# Mutational analysis of a minibinder against a VOC family protein

The target is a VOC family protein from the Terrabacteria group, and the chain studied here may be a single domain of it.

Target sequence: MTLKMEHNCICVTDLDRTIRFYEEALQLTVRRRKSADDREIVFLGSDLVPHQIEVIQMKDHPGPYELGENPTHLAFRADDIDAAREFHTKMGCFHHDLPAFGVYFIQDPDGYLCEIMPTRR

The starting binder is a helical minibinder of 78 residues: GLTPEERFERTFEYFPEAARALLEAVATGDDEEVIAFALENPNLRGLAEEVLELDSPEERRALLEAMARVAERVLRRQ

Co-folded model of the target and the binder:
């Protein structure tokens, strides 16, 4: 028996804003859409890896979500981490760094963190 | 690429609390105080650095006024 990692999930208040953010910040695009009576769903991804971010906008939750204190995040590797950091700073999404680990974090419009790491050497 | 105003608009759409903070700073401070505030706000730092690349106080003021106009426009739509 084998299990494969397919996606993680976030709930957001404005689906179009999230799609634009992830396209600009992380070069992800919509790979699949689903609709239900109570929600809209997109899956964001790229041709680089099969993993996707499931993004859900609940039709009955217009205000912000309470994310709590847990700094859960999704990690990405940048081929040029210094150039990526400058880009994310200009974009306004740079959040903080961890110099001891050589990484930094960006924050999306709903407060979800993404970790930016260098490529493996 | 995006023009400066297109980048301001996207930043404020992503982070409307940063737009509110910028407008409060503009309302209570001079240009130097606004720039100093924006350099300390991660959502605004990149925009503040663009202002500082301009040499003249008149050009800096004009760009800060454009940022404020865009922030007001974005917040009105939300």
């Amino acid at each position: 028996m084998t299990l494969k990692m397919e996606h993680n999930c976030i709930c957001v208040t404005d689906l179009d804003r999230t799609i634009r953010f992830y396209e600009e910040a992380l070069q992800l695009t919509v790979r699949r859409r689903k609709s239900a009576d109570d929600r809209e769903i997109v899956f964001l991804g790229s041709d680089l890896v099969p993993h996707q971010i499931e993004v859900i906008q609940m039709k009955d939750h217009p205000g912000p979500y309470e994310l709590g204190e847990n700094p859960t995040h999704l990690a990405f590797r940048a081929d040029d981490i210094d150039a990526a950091r400058e880009f994310h700073t200009k974009m306004g999404c740079f959040h903080h760094d961890l110099p001891a680990f050589g990484v930094y974090f960006i924050q999306d419009p709903d407060g979800y963190l993404c970790e930016i790491m260098p490529t493996r050497r | 690429g995006l023009t400066p105003e297109e980048r301001f608009e996207r930043t404020f759409e992503y982070f409307p609390e940063a737009a509110r903070a910028l407008l409060e700073a503009v309302a209570t401070g001079d240009d130097e105080e606004v720039i100093a505030f924006a350099l300390e706000n991660p959502n605004l730092r990149g925009l503040a650095e663009e202002v500082l690349e301009l040499d003249s106080p008149e050009e800096r003021r004009a760009l800060l006024e454009a940022m404020a106009r865009v922030a007001e426009r974005v917040l009105r739509r939300q």

The site on the target combines helical residues (R17, R20, F21, E24, T89, K90 and M91), loop residues (G92, C93, F94 and P109) and strand residues (H95, Q107 and D108). It thus offers both charged and nonpolar surface.

All structures and outcomes below are computed predictions about the interface, not measurements. Each mutant is compared with the parent sequence, meaning the best design at that point, and every mutation is in the binder.

## 1. F15->T

F15 lies in a binder loop and rests against target G92, C93, Q107 and D108. As far as binding the target goes, F15->T is predicted to be severely detrimental. The mutant cannot be placed reliably on the target, probably because a small, branched threonine cannot cover the surface that the phenyl ring does.

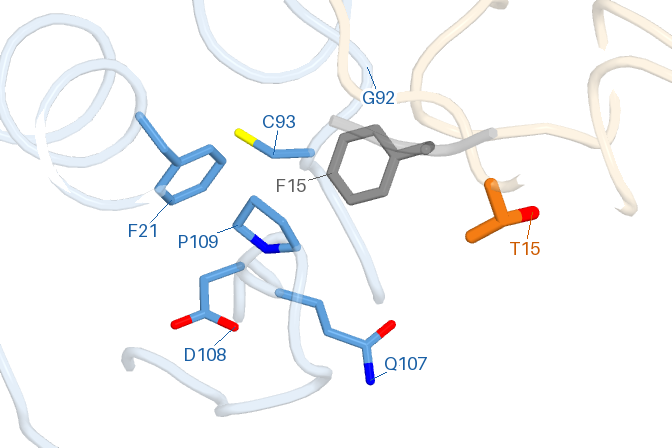
F15->T laid onto the parent's pose near target G92, C93, Q107 and D108, with the old side chain gray, the new one orange and target residues blue. Each close-up shows one of several predicted models, with close polar atoms joined by dashes; a bond that most other predictions lack is treated as absent in the text.

## 2. E13->Q

In helix 1, E13 forms a salt bridge with target R20 and hydrogen-bonds through its backbone to R17. From what the model says, E13->Q likely has little effect on binding, and it is not retained. The glutamine hydrogen-bonds to R20, while binder F15 loses contact with target Q107. A neutral polar group appears able to stand in for the charge.

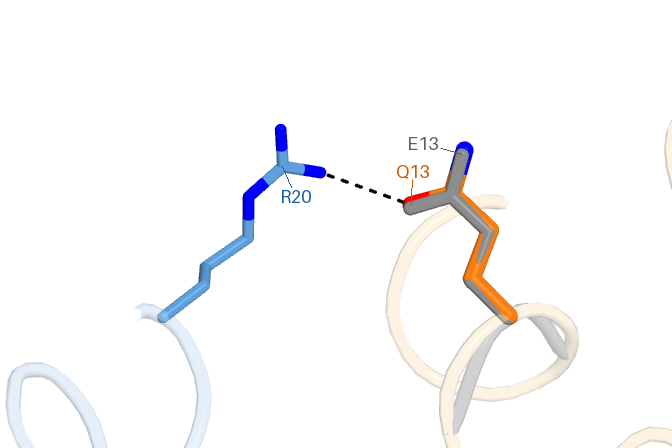
E13->Q beside target R20.

## 3. F15->M

Methionine replaces the loop phenylalanine that lies over target G92, C93, Q107 and D108. For the binder carrying F15->M, predicted association is strongly disfavored relative to the parent sequence. No dependable binding mode emerges. Hydrophobicity alone seems insufficient, suggesting that the flat, rigid shape of the ring matters.

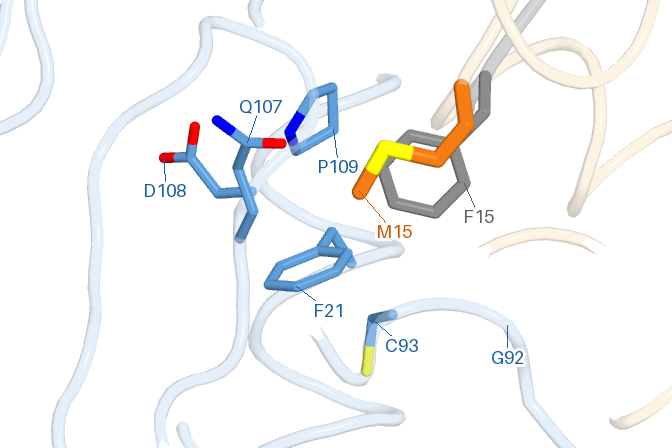
F15->M with target G92, C93, Q107 and D108.

## 4. E13->Y, N43->D and L47->Y

In the parent sequence, E13 engages target R17 and R20, loop residue N43 hydrogen-bonds to the backbone of target G92, and L47 in helix 4 grazes target K90. Together, the mutations are predicted to be highly detrimental to binding.

Y13 lies against both arginines and Y47 hydrogen-bonds to the K90 backbone, but the R20 salt bridge is gone and D43 hardly reaches G92. Aspartate lacks asparagine's side-chain hydrogen-bond donor, which may contribute, although the effects cannot be separated.

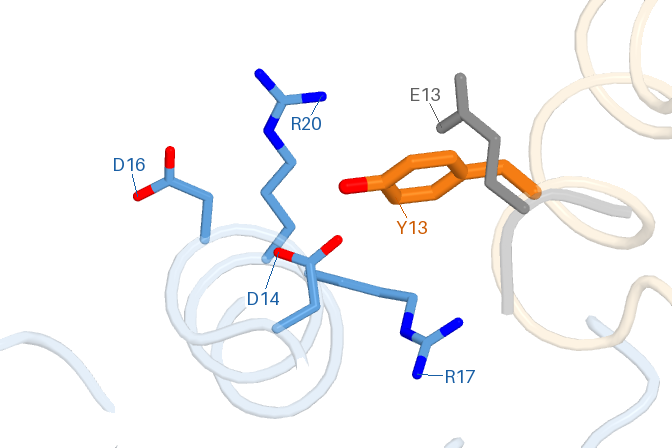
E13->Y with target D14, D16, R17 and R20.

## 5. R10->K, Y14->S and N43->Q

In helix 1, R10 pairs with target E24. Nearby Y14 nestles among target R17, R20, F21, M91 and P109, hydrogen-bonding to E24 and the R20 backbone. Binder N43 bonds to the target backbone at G92. According to the model, changing all three likely diminishes binding greatly.

The mutant has no well-defined position on the target. Removal of the large tyrosine ring is a plausible cause, but this combination does not isolate it.

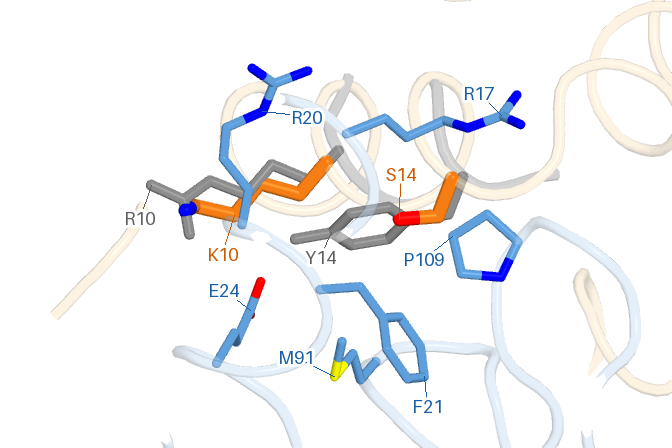
Y14->S and R10->K with target R17, R20, F21, E24, M91 and P109.

## 6. L2->A

L2, in the binder's N-terminal loop, makes only glancing contact with target E24. With L2->A, modelled association is on par with the parent sequence, which stays unchanged. Alanine makes no persistent target contact, so the leucine presumably contributes little.

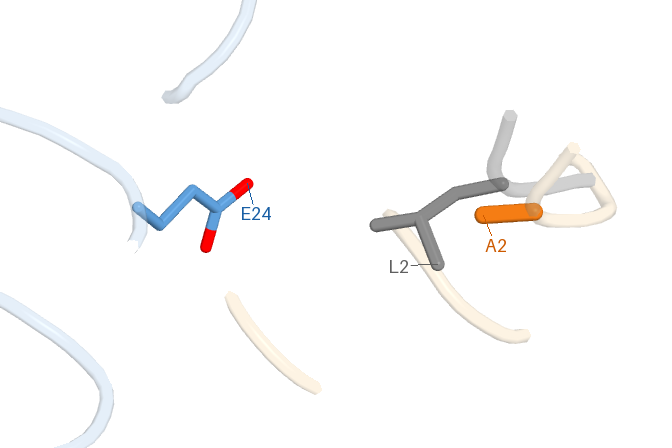
L2->A near target E24.

## 7. E50->D

E50 sits in helix 4 and has no lasting contact with the target. For target binding, E50->D is predicted to be beneficial, and this mutant becomes the parent sequence.

D50 forms a salt bridge with target K90. Aspartate has the same charge as glutamate but is shorter by one methylene, so the gain probably reflects geometry: the less flexible side chain may hold its carboxylate where the lysine can meet it.

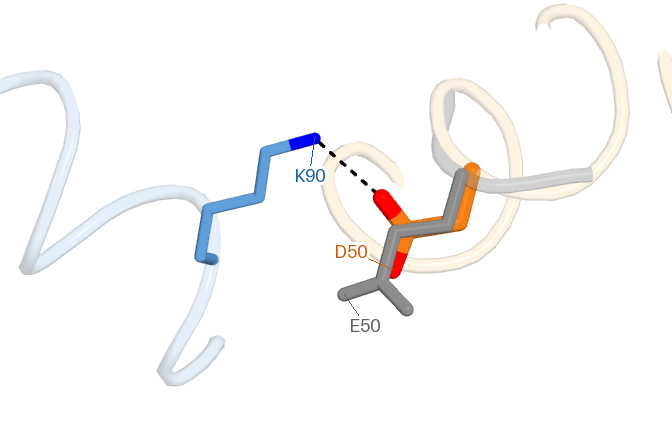
E50->D beside target K90.

## 8. R7->Y

In the new parent sequence, R7 of helix 1 forms a salt bridge with target E24 and leans against M91. The model indicates that R7->Y likely diminishes binding.

The tyrosine contacts target K90 and hydrogen-bonds to the backbones of K90 and M91. However, it cannot form an ion pair with E24, and the salt bridge between binder E13 and target R20 also disappears. The new hydrogen bonds apparently do not repay these losses.

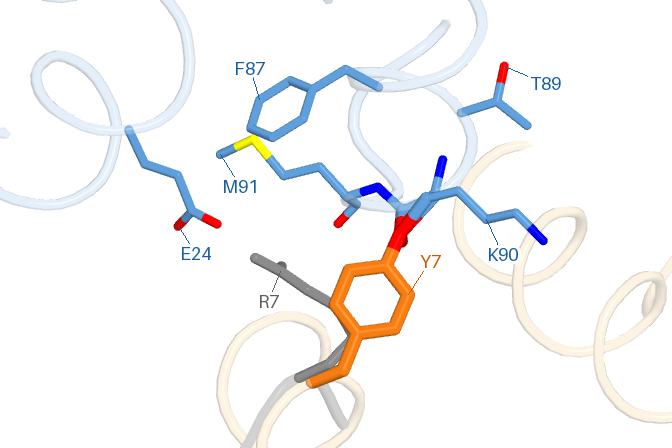
R7->Y with target E24, K90 and M91.

## 9. R7->A, F15->R and P42->N

R7 engages target E24 and M91, F15 now covers target G92 and C93, and loop residue P42 skims target G92, F94 and H95. For this triple mutant, computed association is heavily disfavored relative to the parent sequence.

The prediction yields no trustworthy arrangement of the complex. A charged residue in place of F15 could be responsible, given the earlier results there, though losing R7 may add to the cost.

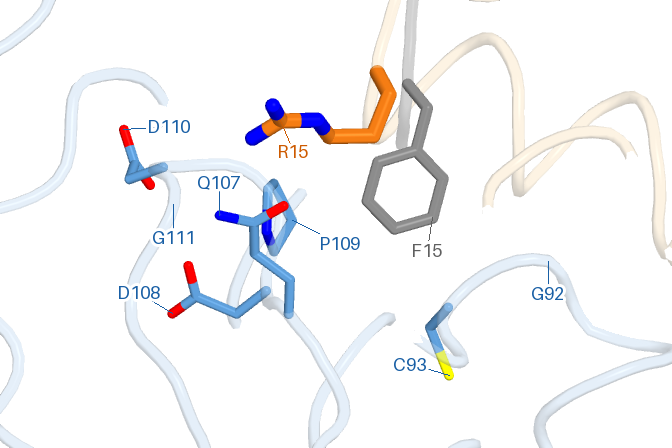
F15->R with target G92, C93, Q107, D108 and P109.

## 10. R7->H, R45->Q and E49->R

Alongside R7, the partner of target E24 and M91, this mutant alters helix 4, where R45 rests on target T89 and E49 lightly brushes it. In terms of binding, the combination is predicted to be detrimental.

H7 keeps only marginal contact with E24, as do Q45 and R49 with T89, while binder F15 gains contact with target D108. Histidine is shorter than arginine and mostly uncharged, which could explain the missing salt bridge, but the helix 4 mutations may also matter.

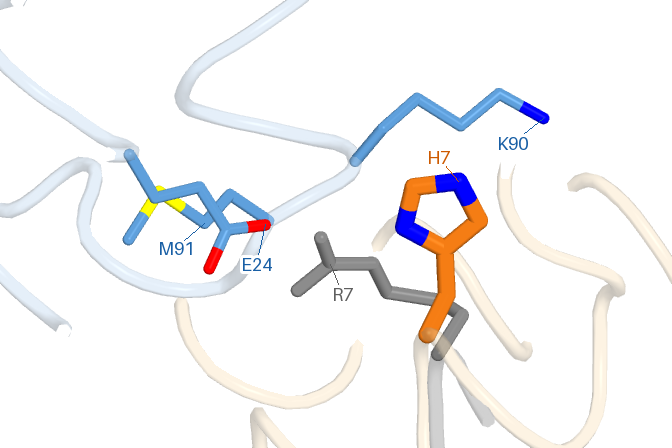
R7->H with target E24, K90 and M91.

## 11. G29->H

G29 occupies a binder loop and makes no sustained target contact. By the model's account, G29->H likely leaves binding about the same, and it is not carried forward. The histidine does not engage the target either, consistent with a position outside the interface.

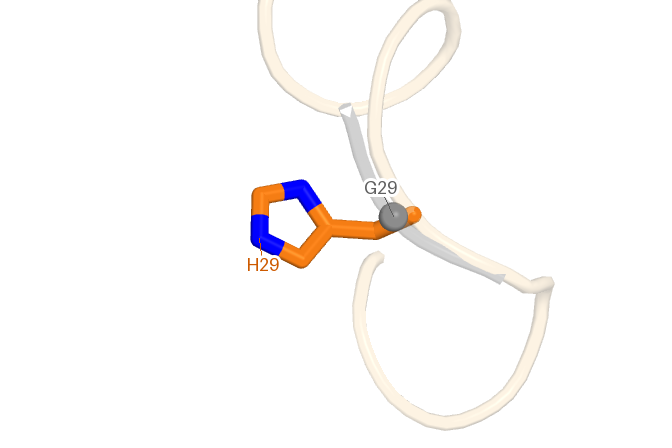
G29->H, with no target residue near enough to be drawn.

## 12. F15->T

Threonine is now introduced into the parent sequence containing D50, where F15 lies against target G92 and C93. Predicted association for this mutant is strongly disfavored. Its placement is again uncertain, which suggests that D50 cannot compensate for the missing ring.

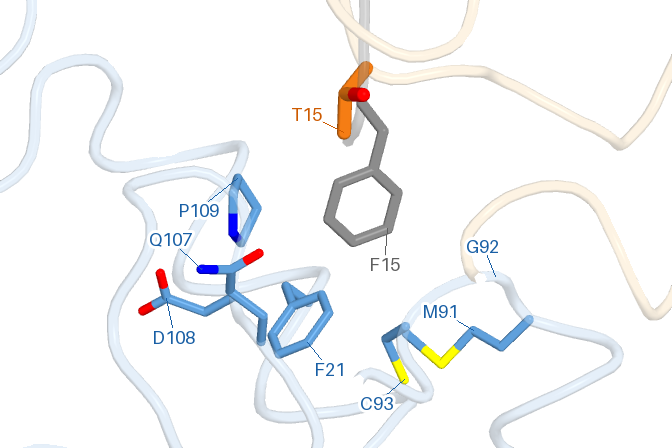
F15->T superposed on the parent's pose, with target F21, M91, G92, C93 and P109.

## 13. Y14->Q

Y14 contacts target R17, R20, F21, M91 and P109 and hydrogen-bonds to E24 and the R20 backbone. As far as binding goes, Y14->Q is expected to be severely detrimental. The model settles on no convincing complex. Glutamine can donate and accept hydrogen bonds, but it probably cannot replace the broad packing surface of the ring.

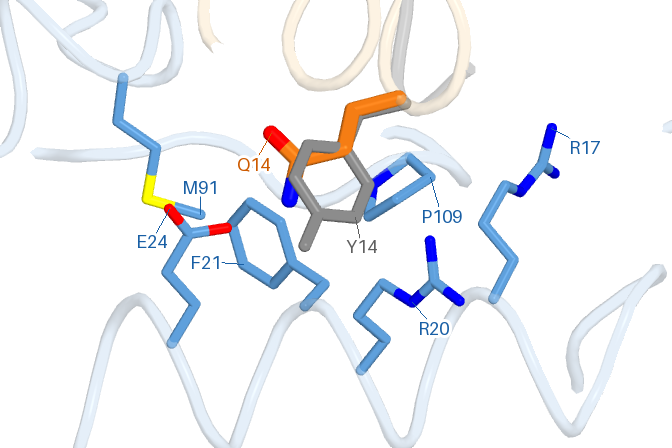
Y14->Q overlaid on the parent's pose, with target R17, R20, F21, E24, M91 and P109.

## 14. Y14->V

Valine replaces the same tyrosine, which links target F21, M91 and P109 with the polar groups of R20 and E24. The prediction is that Y14->V likely diminishes binding sharply.

No reliable bound orientation is found. Valine is nonpolar but short, and it has no hydroxyl. Taken with the glutamine result, this suggests that the position needs the reach and aromatic surface of tyrosine, perhaps together with its hydrogen bonds.

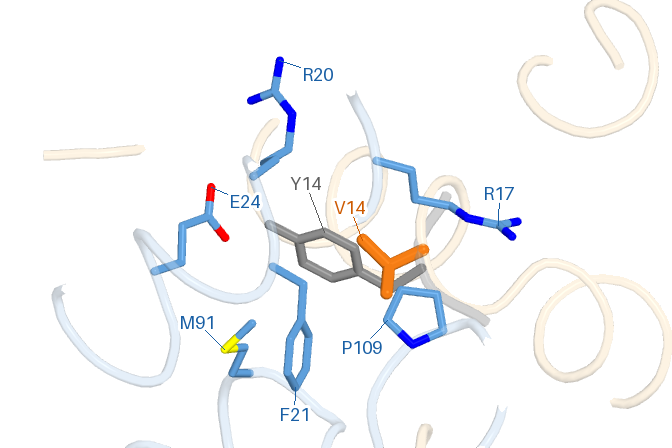
Y14->V with target R17, R20, F21, E24, M91 and P109.

## 15. R7->L, D50->P and E53->L

R7 contacts target E24 and M91. In helix 4, D50 pairs with target K90, which E53 only just reaches. For the binder carrying these mutations, modelled association is far less favorable than for the parent sequence.

The docking geometry is unresolved. Neither L7 nor P50 can form a salt bridge, and proline may also distort helix 4, but the share of each mutation is unknown.

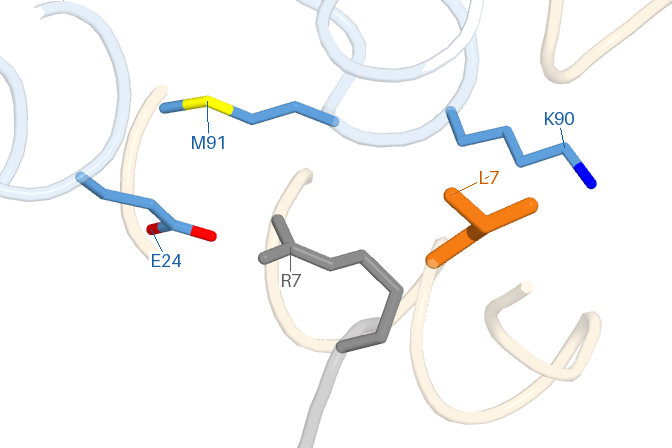
R7->L with target E24, K90 and M91.

## 16. T11->W

T11 in helix 1 hydrogen-bonds to the backbone of target M91. With respect to binding, T11->W is computed to be highly detrimental.

The tryptophan spreads across target K90, M91 and G92, and the hydrogen bond is lost. A small hydroxyl-bearing residue seems to suit this close approach to the target backbone, whereas a bulky indole may disturb the seating of the helix.

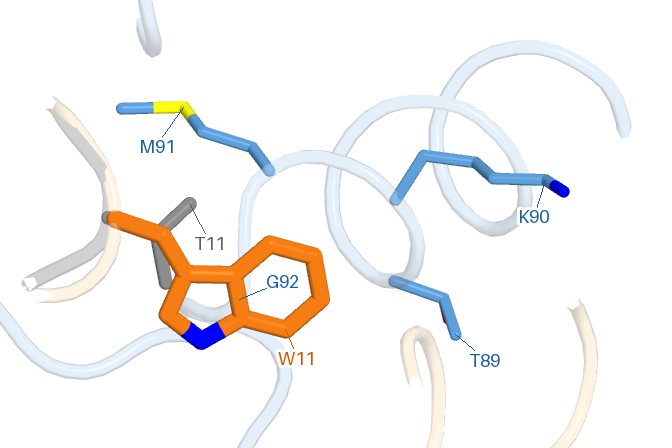
T11->W with target T89, K90, M91 and G92.

## 17. R10->P

R10 extends from helix 1 to form a salt bridge with target E24. From what the model says, R10->P likely diminishes binding. Proline retains only a faint contact with E24. Since it removes both the charge and a backbone hydrogen-bond donor, the cost could come from the lost ion pair, from helix strain, or from both.

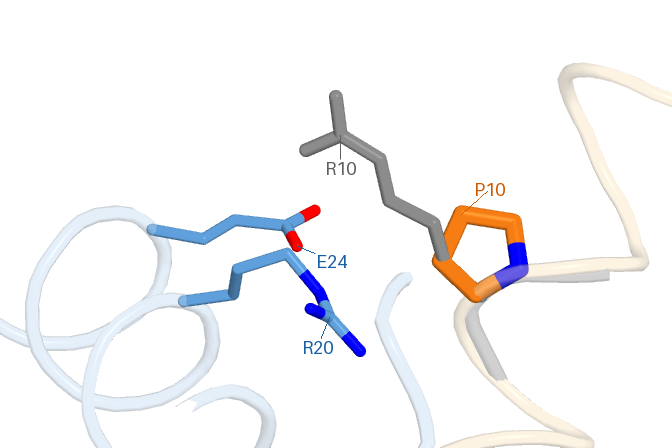
R10->P near target R20 and E24.

## 18. Y14->Q, L47->E and E49->Y

Y14 is surrounded by target R17, R20, F21, E24, M91 and P109, while L47 and E49 in helix 4 graze target K90 and T89, respectively. The predicted association of this mutant is strongly disfavored relative to the parent sequence.

It cannot be positioned with any certainty. Y14->Q alone behaves similarly and is probably sufficient to explain the result, with no sign of rescue from helix 4.

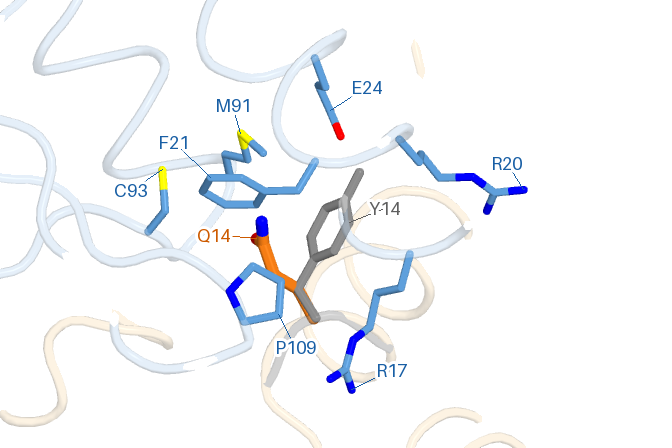
Y14->Q laid onto the parent's pose, with target R20, F21, E24, M91 and P109.

## 19. N43->Q, L63->M and E65->R

Loop residue N43 hydrogen-bonds to the backbone of target G92, whereas L63 and E65 in helix 5 have no stable target contacts. As far as binding the target goes, this combination is predicted to be beneficial, and all three mutations are carried forward.

Q43 only brushes G92, and neither M63 nor R65 engages the target. Binder F15 gains contact with target P109, while Y14 loses its contact with target R17. These shifts do not clearly explain the gain, and no single mutation can be credited.

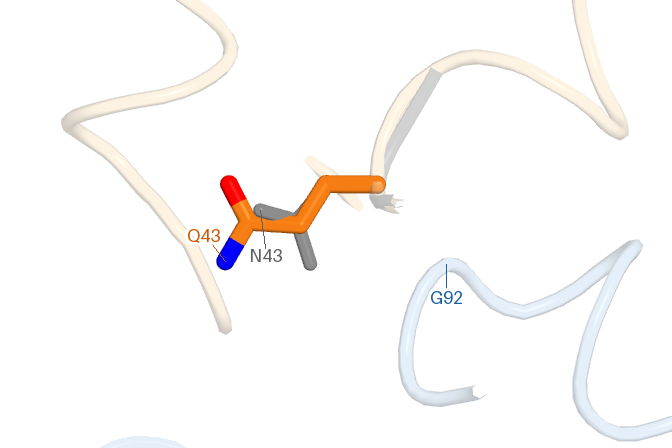
N43->Q near target G92.

## The final design and the preferences of the site

The best design overall carries N43->Q, E50->D, L63->M and E65->R. It is predicted to bind better than the starting design, and its interface is modelled with confidence.

Final sequence: GLTPEERFERTFEYFPEAARALLEAVATGDDEEVIAFALENPQLRGLAEDVLELDSPEERRAMLRAMARVAERVLRRQ

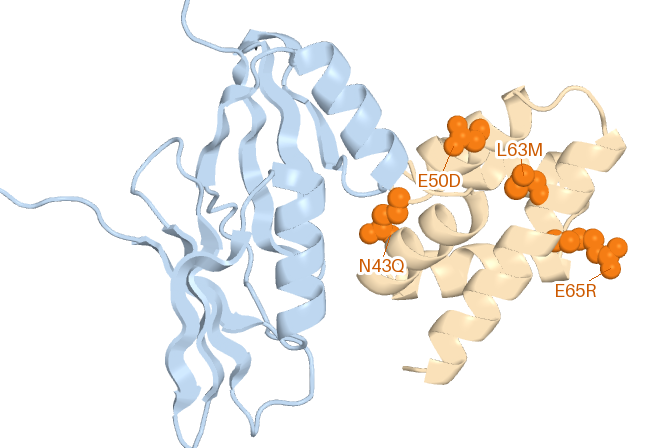
The whole final complex, with the target pale blue, the binder pale orange and the side chains that differ from the start as orange spheres.

The predictions favor an interface built around two adjacent aromatic residues of the binder. Y14 sits against target R20, F21, M91 and P109 and hydrogen-bonds to E24 and the R20 backbone, while F15 covers target G92, C93 and P109. Every replacement tried at either position carries a large predicted penalty, although other aromatic residues remain untested. At binder position 11, a small threonine that bonds to the target's M91 backbone is much preferred to tryptophan.

Around this core, the predictions favor complementary charges: binder R7 and R10 facing target E24, and aspartate rather than glutamate at position 50 facing target K90. Binder position 13 accepts either glutamate or glutamine opposite target R20. Positions 2 and 29 tolerate the mutations tried, and Q43, M63 and R65 are supported only as a set.

The predictions argue against nonaromatic residues at positions 14 and 15, great bulk at position 11, proline in the contacting helices, and loss of the arginines facing E24. In these models, new contacts do not make a better design when they come at the expense of the well-placed interactions around the aromatic core.